# Mutations in a minibinder against a KTSC domain-containing protein

The target was a KTSC domain-containing protein from Hyphomicrobiales, possibly represented here by a single domain. Its site comprised a helical stretch from Met69 to Ser84, flanked by the loops and strands carrying His15 to Phe24 and Arg102 to Leu107.

Target sequence: MAVFKTKRLKGVDYHLDHLDPFQFALAVDQASYTVEVHFSCHCFTEEIAAHHTPDLYYSHAGERRAFNMDRYDQSKLLPGLIASLGNRSVYYTRQVNYFFLRDMPNLVGPYVVFFDPAKAKKTGVDVLLNVQSAYCKPGMTDRAAPVRFTTLVEATAKANPVNRGPIQQIKRK

Starting 77-residue minibinder: MRRRYFRDDRAIEIFVQAPALDLSAGFSRSYVRERYRHQPDFSPRAQAIAERLAEKLIRGGKLTQADIDELRRAADE

Predicted starting complex, target first:
Amino acid sequence: MAVFKTKRLKGVDYHLDHLDPFQFALAVDQASYTVEVHFSCHCFTEEIAAHHTPDLYYSHAGERRAFNMDRYDQSKLLPGLIASLGNRSVYYTRQVNYFFLRDMPNLVGPYVVFFDPAKAKKTGVDVLLNVQSAYCKPGMTDRAAPVRFTTLVEATAKANPVNRGPIQQIKRK
Amino acid sequence: MRRRYFRDDRAIEIFVQAPALDLSAGFSRSYVRERYRHQPDFSPRAQAIAERLAEKLIRGGKLTQADIDELRRAADE
């Protein structure tokens, strides 16, 4: 079921089906957890500023923001990046959000993805993963507390506290 | 007037990279096709090039400017 309406801009339709909720399985040792991913419209929009023309406006879930073409294109990478996190490190922020980052050769600065995991209440799903925003962040300072994604998902699924490492330099790839 | 599918080189790169990442993450081709079900069809030649380039990325290769130009030319036919 489509969550985001298509953005029409200057006669072109920009479809958002790649941001439909999806599920993937994450193996952690001998266990497997079903993760369901949901996206915020912040993944392809930005805050309205004076330079935005009204044809860029995009309303969703009680918010009005500006459609951002760079974020839109980049958001096509999100399902594959998230589903392939595996045992990679993610990082904890003081706002109780997590993020991961990827250096992509065609992008300026790391592509940073902010997300929040929650124990699912839905039958057949162990963890809800809410992707709050994603964008390239040139000059990102790289000190945060790491957690293995497998550790985070398992602890979240079990409603256990998440053990985080000490604040350290973020490893880039 | 000719159709222009891609607004710049980065759009072309992401067009190839996104399904390559999906397939590498373990999604089936049918599932990936469903994710992009509203993506406009373009020529069979352009689609074949895009698939070849996605496979190149899955094997650990990199897109060159020549790859980008080849796909752009085929898509704009």

The binder initially laid its first helix along the target's helical stretch, while its second helix reached target His15, Asp17 and His18. All structures and binding outcomes here were computed, not measured. Each candidate was built from and compared with the reference, the best design up to that point. Mutations always refer to the binder.

## Glu13Ser/Phe27Ala

Glu13Ser/Phe27Ala was predicted to weaken binding greatly, and no reliable pose emerged. In the reference, Glu13 in the first helix hydrogen-bonded to target Asn106, and the loop residue Phe27 rested against target Phe22 and Ala83. Both replacements were shorter and may have fallen short of these partners.

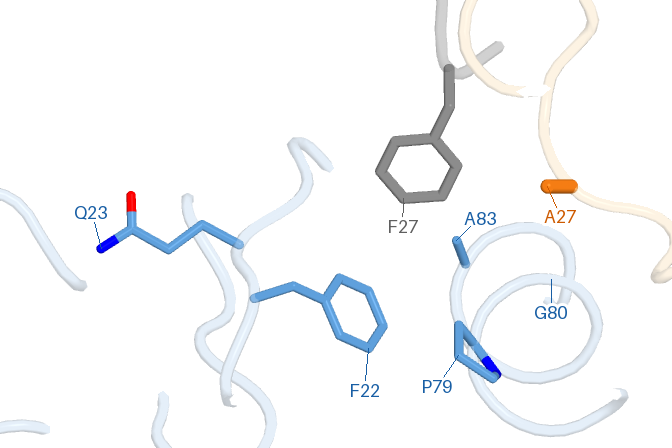
Phe27Ala overlaid on the reference pose near target Phe22 and Ala83, with the old side chain gray, the new one orange and target residues blue. The close-ups each come from a single predicted structure, whose polar contacts are dashed; the discussion ignores those that don't recur across predictions.

## Arg7Lys/Ala18Val/Leu21Phe

This candidate was a far poorer predicted binder, with no dependable placement. Binder Arg7, in a loop, had formed salt bridges with target Asp70 and Asp73, while Ala18 and Leu21 in the first helix both met target Leu77. Lysine kept the charge, but the bulkier valine and phenylalanine may have crowded the helices.

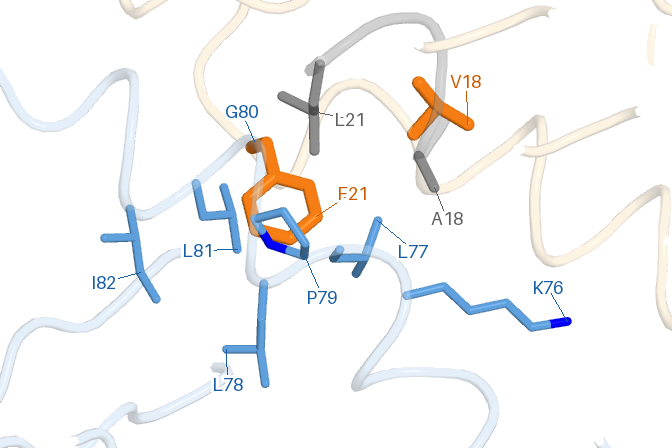
Leu21Phe and Ala18Val overlaid on the reference pose near target Lys76, Leu77 and Leu81.

## Ile14Leu/Ala18Gln

Predicted binding fell sharply with Ile14Leu/Ala18Gln, and the complex could not be modelled with confidence. Ile14 in the first helix had lain against target Asp73, Gln74 and Leu77, with Ala18 a turn away against Lys76 and Leu77. Altered branching or a longer polar side chain could each have spoiled this fit.

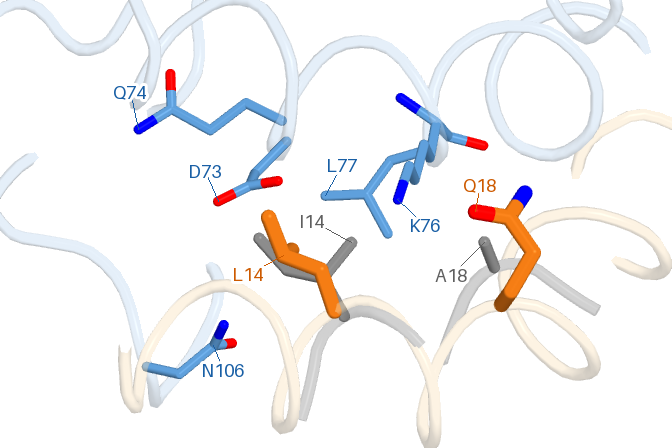
Ile14Leu and Ala18Gln overlaid on the reference pose near target Asp73, Lys76 and Leu77.

## Gln17Asp/Ala18Val

Gln17Asp/Ala18Val also gave a much poorer predicted binder that lacked a settled pose. Binder Gln17 had hydrogen-bonded to target Asn106, which the shorter, charged aspartate might not reach. Valine again added bulk beside target Lys76 and Leu77.

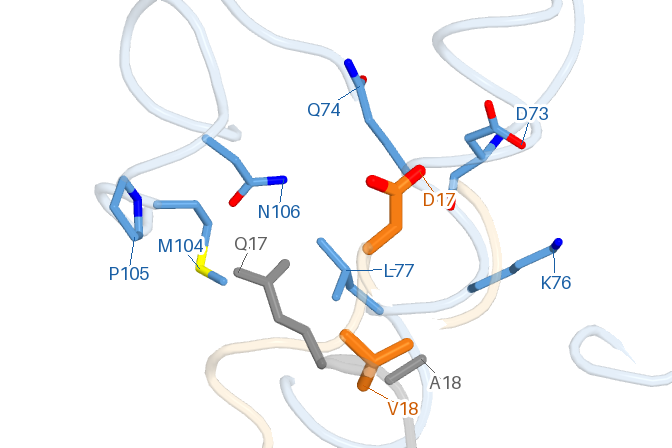
Gln17Asp and Ala18Val overlaid on the reference pose near target Leu77 and Asn106.

## Ala11Glu/Glu13Gln

Ala11Glu/Glu13Gln was predicted to strengthen binding and became the reference. Both mutations lay in the first helix. Ala11 had only grazed target Asp73, and Glu11 now placed a like charge near it. Gln13 stayed against target Asn106 but lost the hydrogen bond. These contacts did not explain the gain.

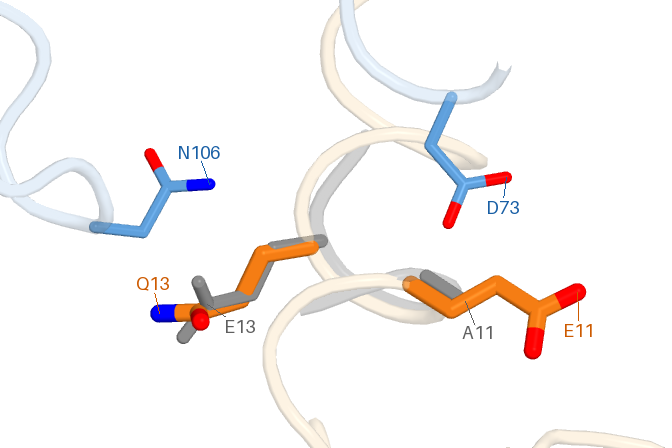
Glu13Gln and Ala11Glu beside target Asn106 and Asp73.

## Arg10His/Phe27Trp

With Arg10His/Phe27Trp, the design became a far poorer predicted binder. Arg10 in the first helix had hydrogen-bonded to the backbone of target Asn106 and leaned on Leu107, whereas histidine only skimmed that region. Trp27 kept target Phe22 but lost Ala83, and the bond from binder Gln17 to Asn106 disappeared. A looser hold on the Asn106 loop plausibly contributed.

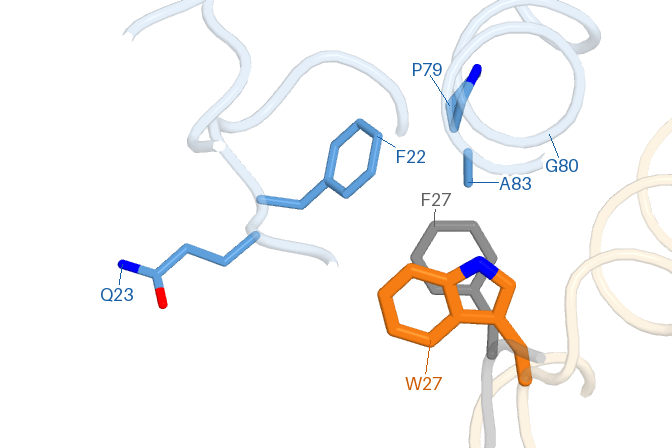
Phe27Trp near target Phe22 and Ala83.

## Arg7Met/Phe27Leu

Arg7Met/Phe27Leu was predicted to weaken binding substantially. Arg7 had contacted target Met69 and paired with Asp73, but the uncharged methionine found no lasting partner. Leu27 retained target Phe22 and Ala83, and binder Arg10 gained a salt bridge with target Asp70. The loss of Arg7's pairing was the likelier cause, although leucine may have filled its site less well.

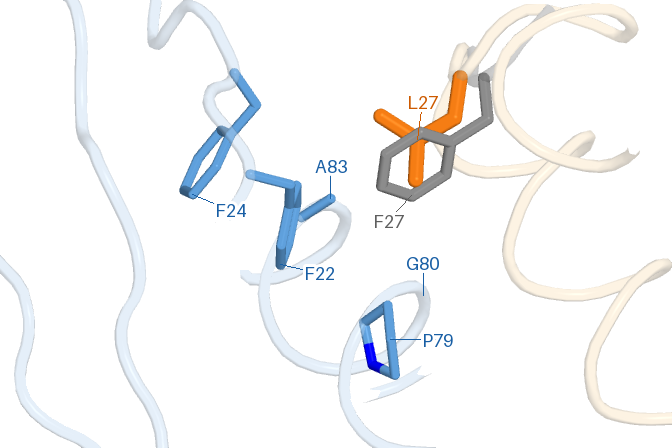
Phe27Leu near target Phe22, Phe24 and Ala83.

## Gln17Lys/Ala18Gln/Ala25Ser

These mutations produced a much poorer predicted binder with no trustworthy pose. Lysine replaced the glutamine bonded to target Asn106, while polar side chains replaced the alanines facing target Leu77 and Ala83. Burying polar groups without partners is costly and may have disfavored docking of the first helix.

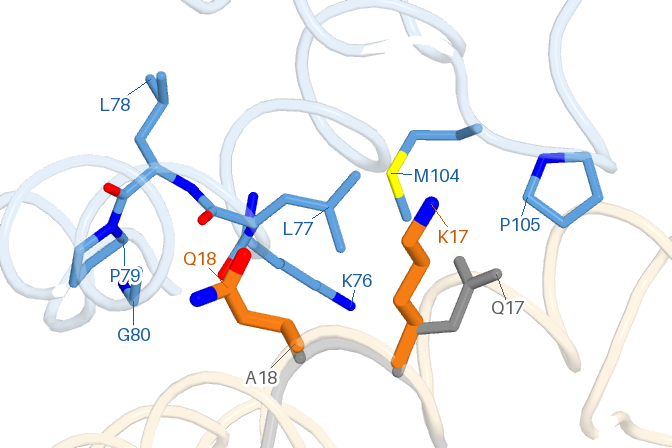
Ala18Gln and Gln17Lys overlaid on the reference pose near target Lys76, Leu77 and Pro105.

## Gln17Phe/Ala18Glu/Arg35Tyr

Gln17Phe/Ala18Glu/Arg35Tyr was predicted to weaken binding severely, leaving the pose unresolved. Phenylalanine could not reproduce Gln17's hydrogen bond to target Asn106, and glutamate brought bulk and charge to the position facing Leu77. In the second helix, a rigid ring replaced the flexible Arg35 that had rested on target His18.

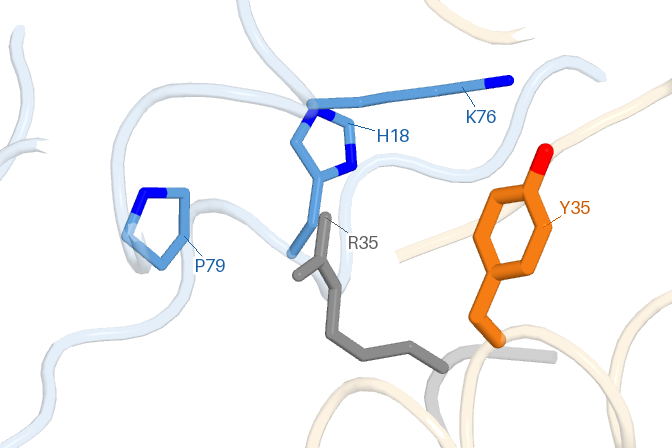
Arg35Tyr overlaid on the reference pose near target His18 and Pro79.

## Glu11Ala/Ile14Leu

Glu11Ala/Ile14Leu was a far poorer predicted binder. Restoring Ala11 removed the like charge near target Asp73. Leu14 kept target Asp73, Gln74 and Leu77 but exchanged Lys76 for Leu107. Elsewhere, binder Arg7 regained target Asp70 and binder Phe15 reached Lys76. These seemingly benign changes did not account for the drop.

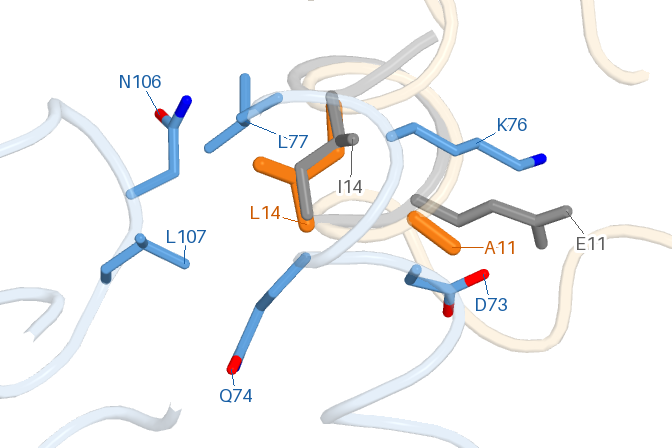
Ile14Leu and Glu11Ala near target Asp73, Lys76, Leu77 and Leu107.

## Ile14Thr/Phe27Trp/Arg35Glu

A large loss of predicted binding followed Ile14Thr/Phe27Trp/Arg35Glu, and no credible pose remained. Threonine offered less nonpolar surface to target Leu77, and tryptophan enlarged the ring beside target Phe22. Glu35 reversed the charge next to target His18, where nearby Asp17 may have repelled it.

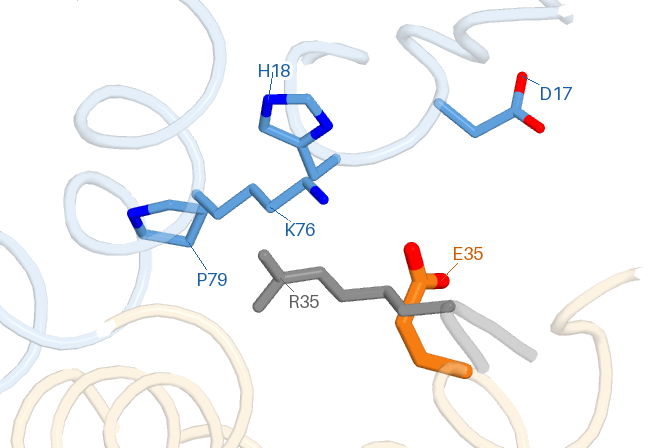
Arg35Glu overlaid on the reference pose near target Asp17 and His18.

## Arg7Tyr/His38Asn

Arg7Tyr/His38Asn was predicted to weaken binding markedly. Tyr7 lost arginine's contacts with target Met69 and Asp73, and binder Ile14 slipped off target Leu77. In the second helix, His38 had only brushed target His15, whereas Asn38 sat against it and hydrogen-bonded to Asp17. Binder Arg10 and Arg35 also gained target Asp70 and Pro79, respectively, but the losses apparently mattered more.

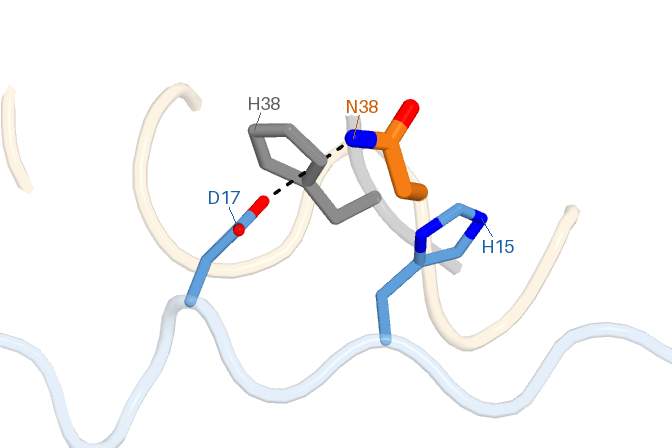
His38Asn beside target His15 and Asp17.

## Gln13Ile/His38Arg/Ile58Arg

This combination was a much poorer predicted binder whose placement was uncertain. Isoleucine put a branched, nonpolar group against target Asn106, and arginine lengthened the side chain near target His15. Ile58 in the third helix had made no persistent target contact, so a charge there may have acted through the binder's own fold.

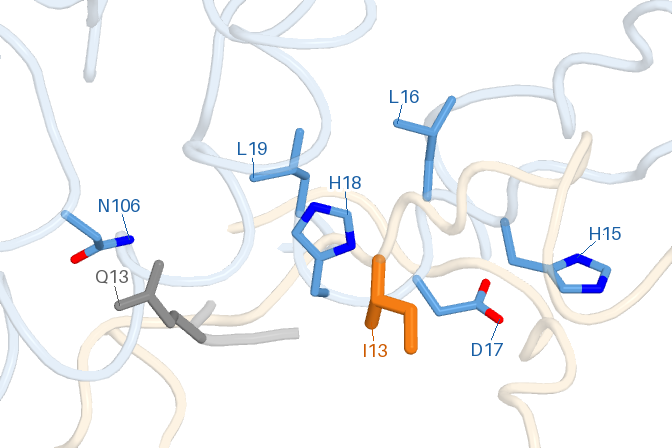
Gln13Ile overlaid on the reference pose, with target Asn106 and His15 to Leu19 drawn.

## Ala25Leu/Phe27Glu

Ala25Leu/Phe27Glu was predicted to weaken binding greatly and yielded no reliable complex. Both original residues had touched target Ala83, and Phe27 had also met target Phe22. Leucine may have been too large, while glutamate was a poor chemical match for this nonpolar patch.

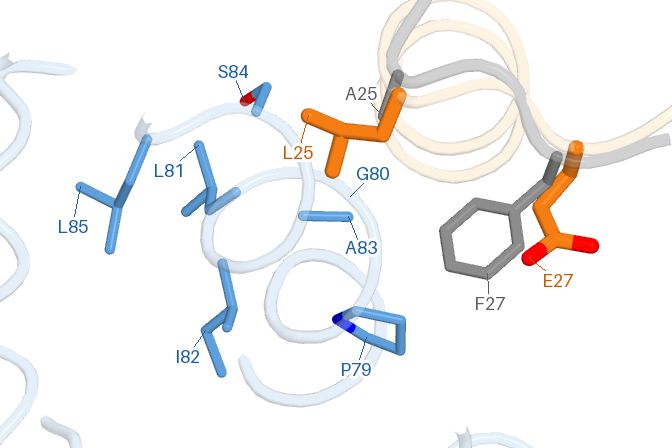
Ala25Leu and Phe27Glu overlaid on the reference pose near target Gly80, Ala83 and Ser84.

## Glu11Ala/Gln13Asn/Tyr31Asp

The result was a far poorer predicted binder without a well-defined pose. Ala11 removed the charge near target Asp73, and Asn13 shortened the side chain facing Asn106. Tyr31 in the second helix had only lightly touched target Phe22 and Pro79, but aspartate may have been ill suited to those nonpolar neighbors.

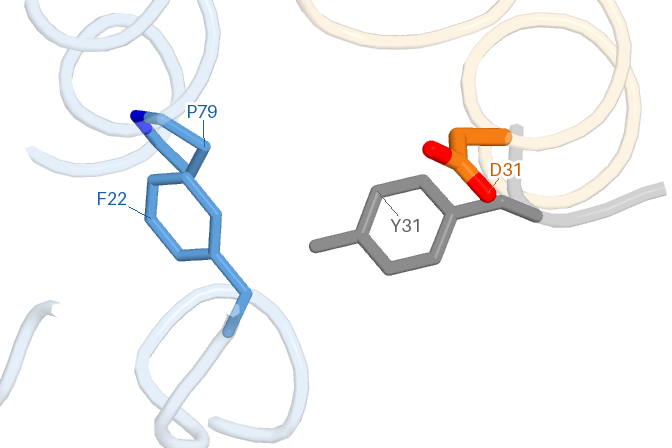
Tyr31Asp overlaid on the reference pose near target Phe22 and Pro79.

## Asp22Leu/His38Arg/Pro40Phe

Asp22Leu/His38Arg/Pro40Phe was a better predicted binder and became the reference, with Glu11 and Gln13 carried forward. In the first helix, Leu22 traded aspartate's hydrogen bond to the backbone of target Gly80 for nonpolar contact with Pro79 and Gly80. Arg38 turned a glancing contact with target His15 into close packing and a hydrogen bond, and formed a salt bridge with Asp17. In a loop, Phe40 reached target Lys76, where proline had held no stable contact.

Binder Arg35 also gained target Phe22 and binder Gln39 bonded to target His18, although Phe27 lost Ala83. The broader interface probably explained the gain, but no single mutation could be credited. His38Arg had already appeared in a much poorer predicted binder, so it did not guarantee improvement.

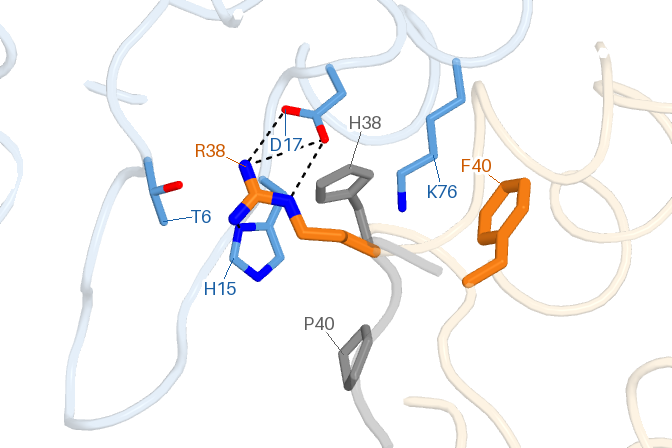
His38Arg and Pro40Phe beside target His15, Asp17 and Lys76.

## Arg10Glu/Leu22Thr/Arg35Gln

Arg10Glu/Leu22Thr/Arg35Gln was predicted to weaken binding severely, and no convincing pose was found. Arg10 now paired with target Asp70 and Asp73 in the reference, so glutamate probably turned attraction into repulsion. Threonine offered less nonpolar surface to target Pro79, and glutamine may not have matched Arg35's hydrogen bonds to the backbone of target His18 and Asp20.

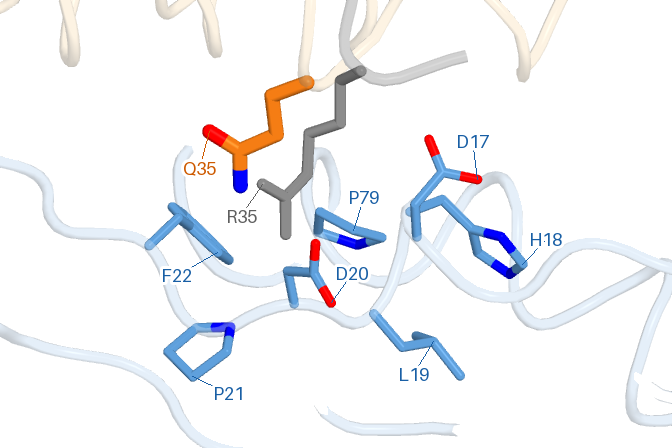
Arg35Gln near target His18, Asp20 and Phe22.

## Gln17Ser/Leu22Arg/Arg38His

Gln17Ser/Leu22Arg/Arg38His was a far poorer predicted binder and docked differently. Ser17 bonded to the backbone of target Gln23 instead of to Asn106. Arg22 left target Pro79 and Gly80 to contact Val3 and form a salt bridge with Asp20. His38 still met target His15 and hydrogen-bonded to Asp17, but without the salt bridge. The new contacts apparently did not compensate for the original arrangement.

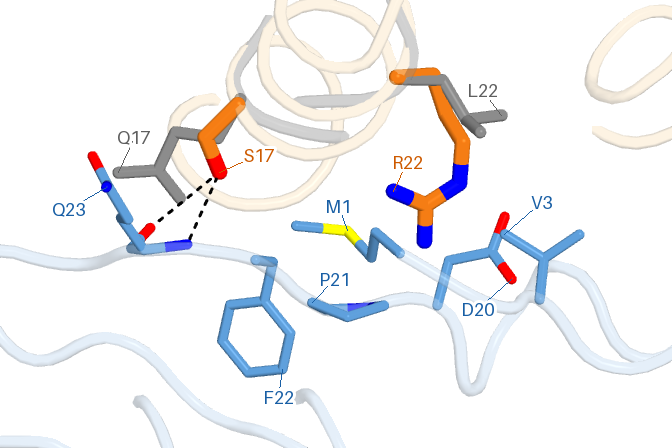
Leu22Arg and Gln17Ser near target Val3, Asp20 and Gln23, with the old binder overlaid on the new pose.

## The final design

The best design overall carried Ala11Glu/Glu13Gln/Asp22Leu/His38Arg/Pro40Phe. It was a far better predicted binder than the starting design, and its interface was modelled with confidence.

Final sequence: MRRRYFRDDREIQIFVQAPALLLSAGFSRSYVRERYRRQFDFSPRAQAIAERLAEKLIRGGKLTQADIDELRRAADE

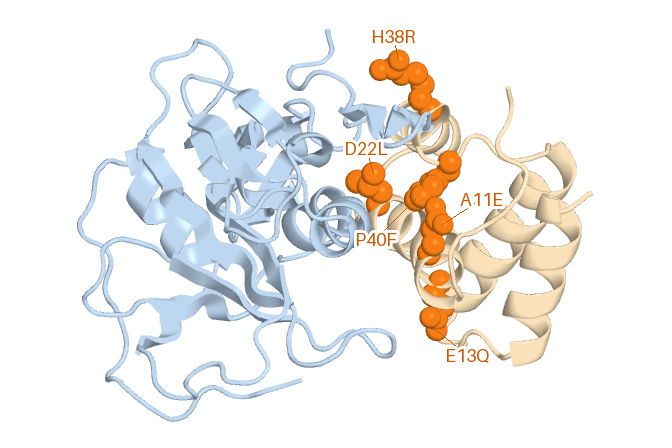
The final complex, with the target pale blue, the binder pale orange and side chains that differ from the start as orange spheres.

## What the predictions favor

Because every candidate combined mutations, preferences at single positions remain inferences. The predictions favored a closely fitted nonpolar face on the first helix: binder Ile14, Ala18 and Leu21 around target Leu77, Leu22 over Pro79 and Gly80, and a small Ala25 against Ala83 and Ser84. Aromatic residues bordered this face, with binder Phe27 on target Phe22 and Phe24, and binder Tyr36 and Phe40 on target Lys76.

At the edges, the predictions favored long polar side chains. Binder Arg7 and Arg10 complemented the acidic patch of target Asp70 and Asp73, and Gln13 and Gln17 met target Asn106. Binder Arg35, Arg38 and Gln39 engaged the target loop from His15 to Asp20. Glu11 belonged to both improved designs despite its like charge near target Asp73, for reasons that remained unclear.

The changes to avoid, on these predictions, were enlarging Ala18 or Ala25, replacing Ile14, Gln17 or Phe27, and removing the arginines at positions 7, 10 and 35. Every candidate with such a change was a much poorer predicted binder, even when the substitution was conservative or new contacts formed elsewhere.